# Reshaping a nanobody against a four-helix bundle copper-binding protein

The starting design was a 120-residue nanobody that laid all three CDR loops against a four-helix bundle copper-binding protein from Verrucomicrobiota. Every structure and binding outcome here was computed, and none was measured.

Target: MWPPKFSDCIEACNTARRRCERLVTTALAQPDVNVVAATIAIARDCSRIATLTTQLLERGSKYAYPLCDLCAHACEELAKACDKHADIEAFSRCGEACRKCAQECGKLAKMKKPAKR

Starting nanobody: QVQLQESGGGLVQAGGSLRLSCAASGSFSLILNMDWDRQAPGKQRELVATILLFGTIDYADSVKGRFTISRDNAKNTVYLQMNSLKPEDTAVYYCNAIDLITIDTAEEYWGQGTQVTVSS

Numbering runs sequentially along each chain and follows no antibody scheme. The interface centered on the target's helical Tyr65 and Pro66. The binder's Leu30, Leu32, Leu53 and Phe54 gathered around Pro66, while Leu100 and Ile103 of CDR3 rested on Tyr65. At the edges, the binder's Ser29 hydrogen-bonded to target Lys62, its Thr56 did so to Asp69 and His73, and its Asp58 paired with Lys110.

Each candidate was made from, and compared with, the best design so far, called the parent.

## 1. L32F+L53Y

This candidate was strongly disfavored by the calculation. The binder's Leu32 (CDR1) and Leu53 (CDR2) had both touched target Pro66, while Asp104 (CDR3), altered here by an accompanying D104P, lay at the fringe. No reliable pose emerged. The rings may have crowded the site, or proline may have distorted CDR3.

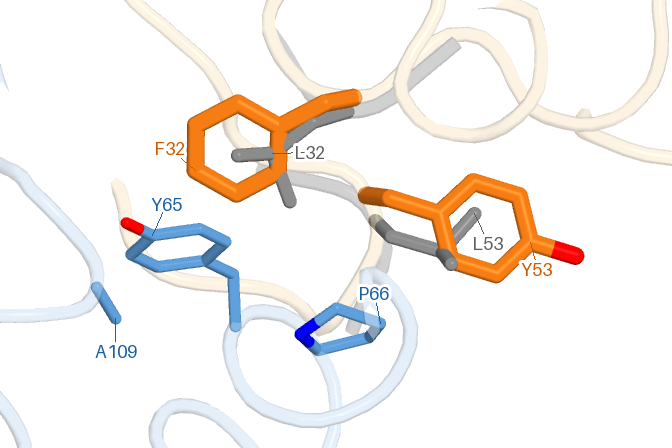
L32F+L53Y overlaid on the parent's pose near Tyr65, Pro66 and Ala109, with old side chains gray, new ones orange and target residues blue. Only one of the repeated predictions is pictured each time, with dashes for its possible hydrogen bonds; some don't hold up in repeat predictions, and the text doesn't count them.

## 2. L30I

The modelled interaction was essentially unchanged. Isoleucine in CDR1 met the same target residues as leucine, Lys62, Tyr63 and Pro66, so this patch seemed indifferent to branching. The parent was kept.

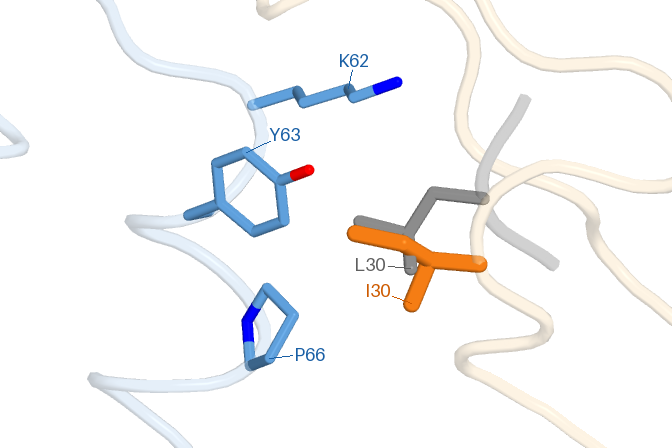
L30I beside the target's Lys62, Tyr63 and Pro66.

## 3. L100W

The modelled interface improved, and this candidate became the parent. Leucine in CDR3 had reached only target Tyr65. Tryptophan also covered Met111, Lys113 and Pro114, its broad ring apparently bridging the helix and the C-terminal loop. The binder's Asp35 and Ile98 also engaged that loop at Lys112.

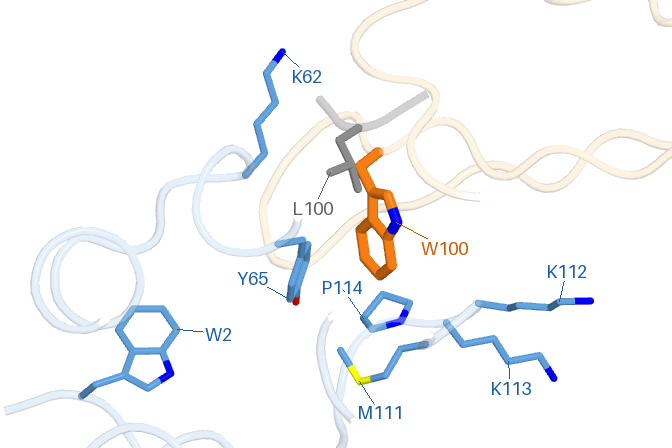
L100W with the target's Tyr65 and the stretch from Met111 to Pro114.

## 4. I103L

This candidate was predicted to bind more weakly and was dropped. Leucine kept this CDR3 position's packing against target Phe6, Gly60, Ser61 and Tyr65, along with its backbone hydrogen bond to Tyr65. The contacts did not explain the loss.

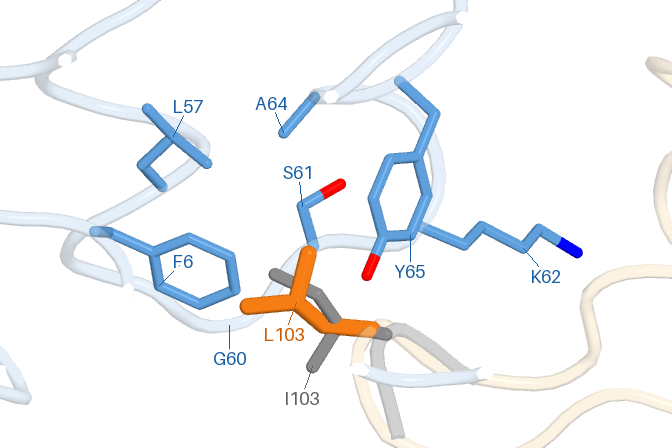
I103L among the target's Phe6, Gly60, Ser61 and Tyr65.

## 5. I103F

Phenylalanine brought a predicted gain and was carried forward. It preserved isoleucine's contacts and extended to target Trp2 and Arg117, suggesting room for a larger hydrophobic group. The binder's Asp104 switched its salt bridge from target Lys5 to Arg117, and its Asn96 gained a hydrogen bond to Lys112.

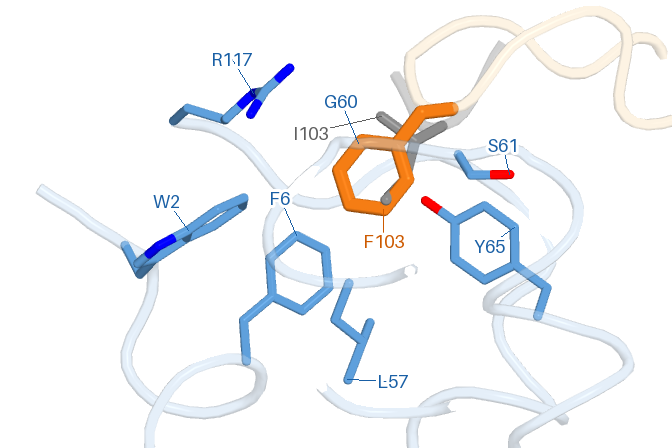
I103F with the target's Trp2, Phe6, Tyr65 and Arg117.

## 6. F54L+F103L

The modelled interaction got weaker, so the parent stayed. In CDR2, Phe54 had packed against target Pro66, Asp69 and Leu70, with backbone hydrogen bonds to Asp69 and His73; leucine only grazed the surface. The binder's Leu103 reached target Leu57 but gave up Ser61 and Arg117. Either lost ring could have mattered.

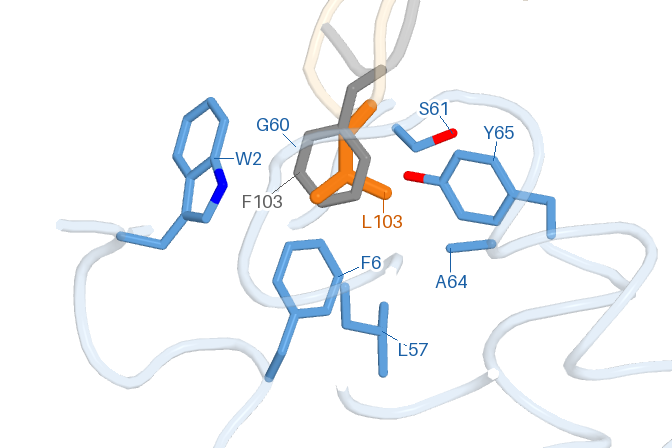
F103L near the target's Trp2, Phe6, Leu57 and Tyr65.

## 7. L32H+T102E+F103L

The calculation favored this combination, which became the parent. The binder's His32 still lay against target Tyr65 and Pro66 but added a hydrogen bond to the backbone of Ala109, something leucine's side chain cannot do. Glu102 in CDR3 remained peripheral, as threonine had been. The binder's Leu103 made a new backbone-to-backbone hydrogen bond with target Gly60, while its Phe54 lost hold of Asp69.

Leu103 had featured in earlier losses, so its setting probably mattered, but no single change could be credited.

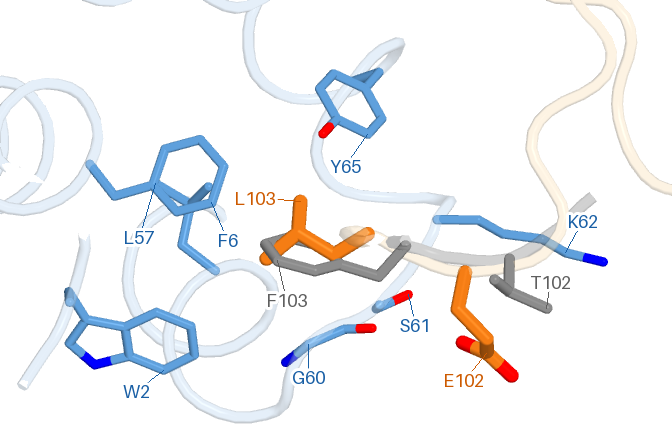
F103L+T102E near the target's Leu57, Gly60, Lys62 and Tyr65.

## 8. N33L

The prediction hardly moved, and the change was set aside. Asn33 in CDR1 had hydrogen-bonded to the backbone of target Met111. Leucine instead packed against Lys110 and Lys112, whose long aliphatic stems can accommodate a nonpolar neighbor. The exchange appeared roughly even, despite a new salt bridge from the binder's Glu108 to Lys112.

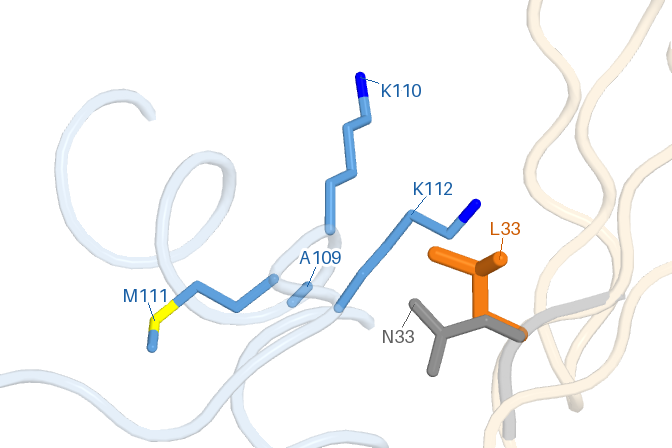
N33L beside the target's Lys110, Met111 and Lys112.

## 9. I101L

There was no appreciable predicted gain or loss. Both side chains merely brushed target Lys62, so this CDR3 position probably contributed little. The parent was retained.

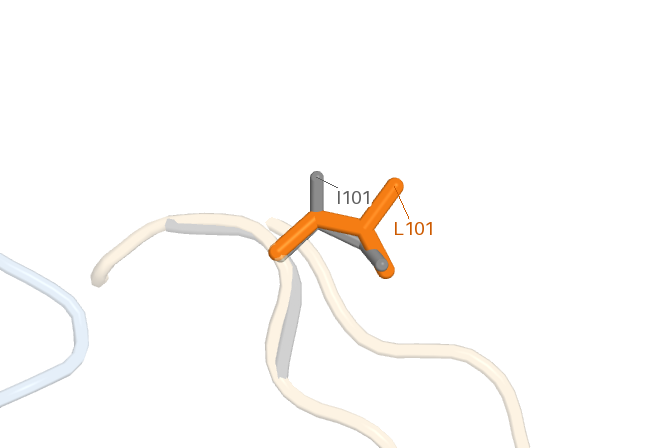
I101L, with no target residue close enough to be drawn.

## 10. N96M

The calculation rated this candidate level with the parent, which remained in place. Asn96, at the base of CDR3, had hydrogen-bonded to target Lys112, whereas methionine found no lasting partner. That bond seemed dispensable.

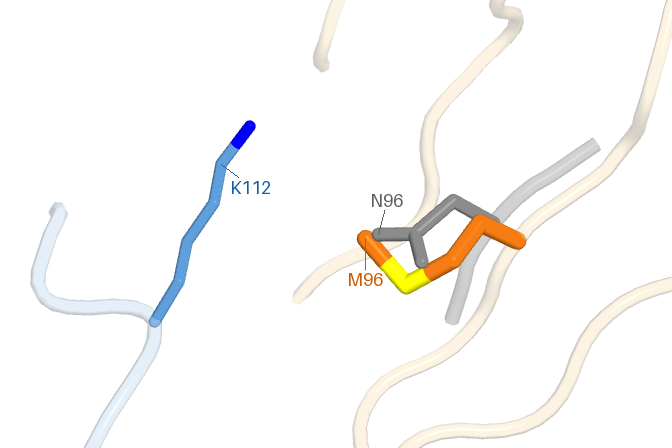
N96M near the target's Lys112.

## 11. N33V+L52N+E102I

The modelled interface deteriorated sharply. The binder's Val33 traded the bond to target Met111 for packing on Lys112, and its Ile102 stayed marginal. In CDR2, Leu52 had packed against target Asp69 and Ala109; asparagine offered only a hydrogen bond to the Ala109 backbone.

The binder also lost Asp58's salt bridge to Lys110 and Leu103's backbone bond to Tyr65. The disturbance thus spread beyond the changed residues, and its source was uncertain.

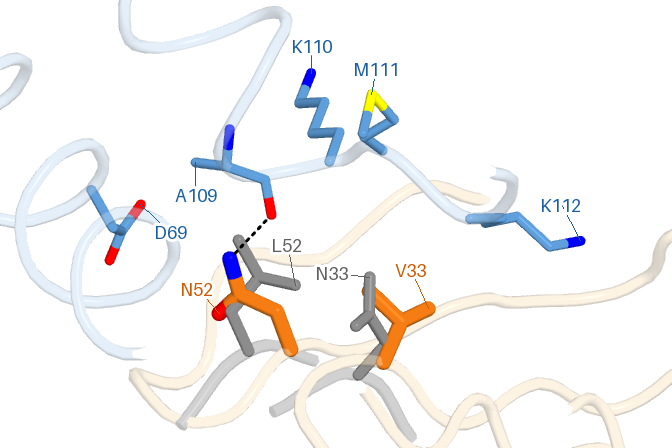
N33V+L52N with the target's Asp69 and the stretch from Ala109 to Lys112.

## 12. H32Y+D58Q

A large predicted loss followed. The binder's Tyr32 kept histidine's contacts and added a hydrogen bond to the backbone of target Tyr65. In CDR2, however, neutral Gln58 could not sustain the salt bridge to target Lys110. The missing charge was a plausible cause, though strain from the larger ring could not be excluded.

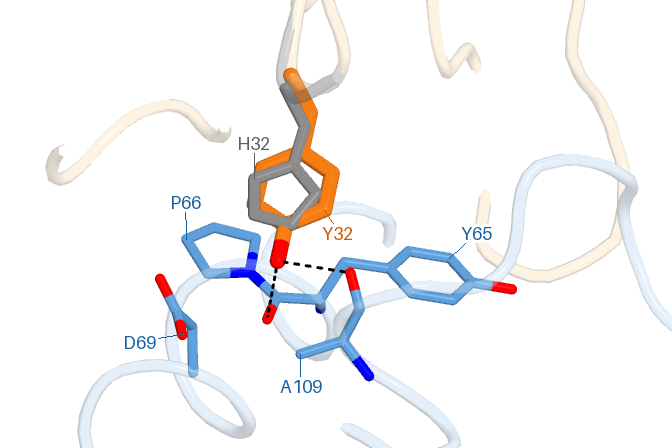
H32Y among the target's Tyr65, Pro66, Asp69 and Ala109.

## 13. N33L+F54L

This pair was predicted to bind more tightly and became the parent. The binder's Leu33 again lay along target Lys110 and Lys112, and its Glu108 again paired with Lys112. Leu54 touched target Pro66, just as phenylalanine had.

Since N33L alone had been neutral on the same parent, the gain pointed to F54L, at least alongside Leu33, although the contacts did not show why. Unlike in candidate 6, Phe54 had already lost its wider contacts, perhaps making the ring expendable.

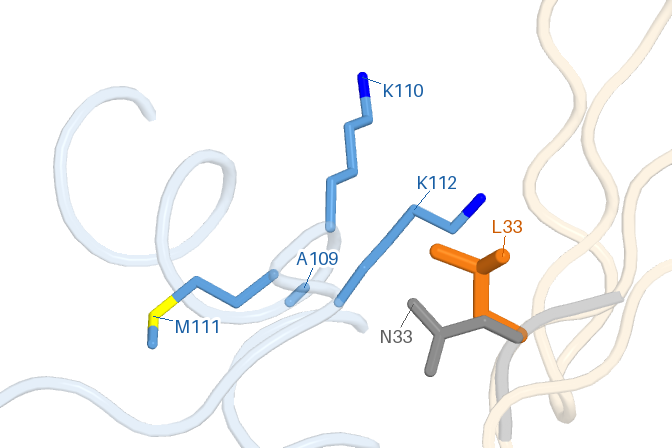
N33L with the target's Ala109, Lys110, Met111 and Lys112.

## 14. N96Q

Predicted binding stayed about the same, and the change was not kept. Glutamine preserved the hydrogen bond to target Lys112 and added packing there, but the binder's Glu108 lost its salt bridge to that lysine. Position 96 again looked tolerant.

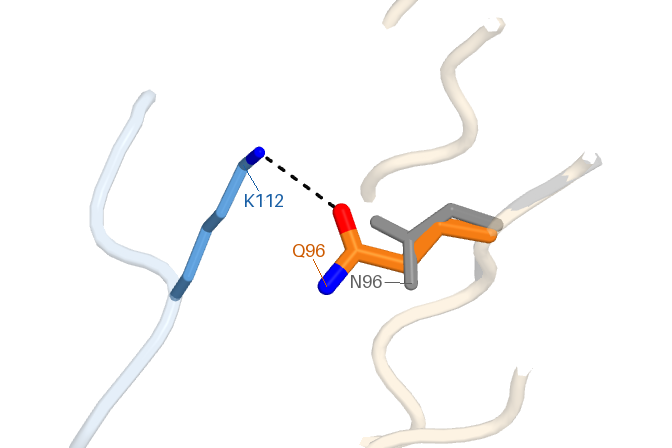
N96Q beside the target's Lys112.

## 15. W100L

The modelled interaction weakened, and tryptophan was retained. Leucine touched only target Tyr65, abandoning the stretch from Met111 to Pro114. This mirrored candidate 3 in a different background and supported the value of a large ring here.

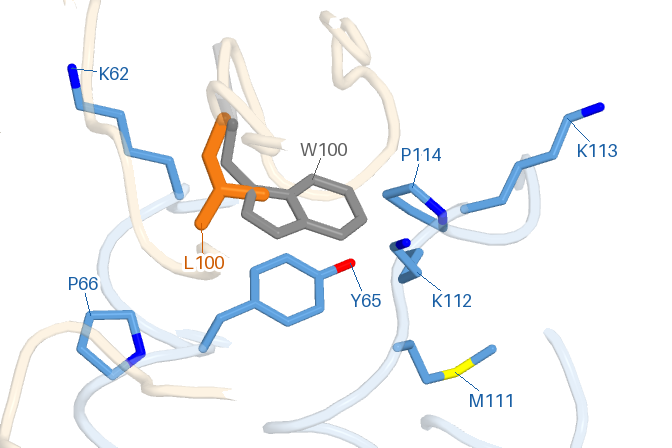
W100L with the target's Tyr65 and the stretch from Met111 to Pro114.

## 16. H32I+L103E+D104I

The calculation heavily disfavored this candidate. No dependable pose was found, so any explanation rested on the parent. Isoleucine would remove the binder's His32 bond to target Ala109, and Glu103 would bring a charge against target Phe6, Leu57 and Tyr65. Burying that charge seemed a likely problem, while the binder's Asp104 had only skimmed the target. The changes were not separated.

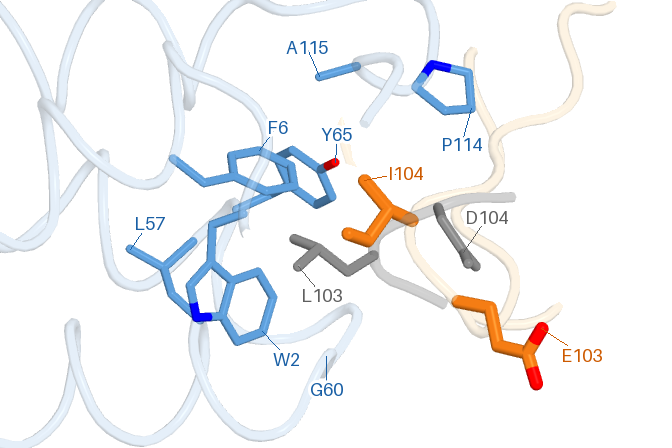
L103E+D104I overlaid on the parent's pose near the target's Phe6, Leu57, Tyr65 and Pro114.

## The final design

Candidate 13 was the best overall, with a confidently modelled interface and much tighter predicted binding than the start. It carried L32H+N33L+F54L+L100W+T102E+I103L, and its Glu102 now formed a salt bridge with target Arg59.

Final nanobody: QVQLQESGGGLVQAGGSLRLSCAASGSFSLIHLMDWDRQAPGKQRELVATILLLGTIDYADSVKGRFTISRDNAKNTVYLQMNSLKPEDTAVYYCNAIDWIELDTAEEYWGQGTQVTVSS

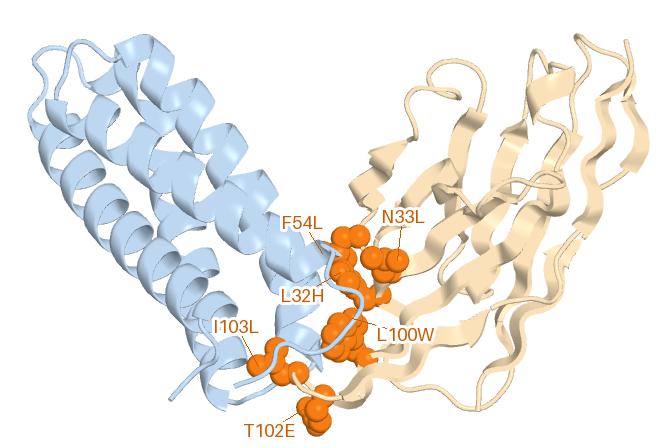
The final complex, with the target pale blue, the binder pale orange and side chains that differ from the start shown as orange spheres.

## What this target wants

The predictions favor a hydrophobic center around the target's Tyr65 and Pro66. The clearest preference is for tryptophan at binder position 100, reaching from Tyr65 to the C-terminal loop. Position 103 suits a hydrophobic side chain near target Phe6: phenylalanine did best among single changes, and leucine advanced only in combination. Leucines at binder positions 30, 52, 53 and 54 complete the patch, with His32 adding a bond to the target backbone.

Around the rim, the favored models pair acidic binder residues with basic target ones: Asp58 with Lys110, Asp35 and Glu108 with Lys112, and Glu102 with Arg59. Binder positions 30, 96 and 101 tolerated the substitutions tried.

The predictions argue against shrinking Trp100 to leucine. More tentatively, since these changes came in groups, they disfavor a charge at 103, a polar residue at 52, neutralizing Asp58, and phenylalanine or tyrosine at 32 or tyrosine at 53.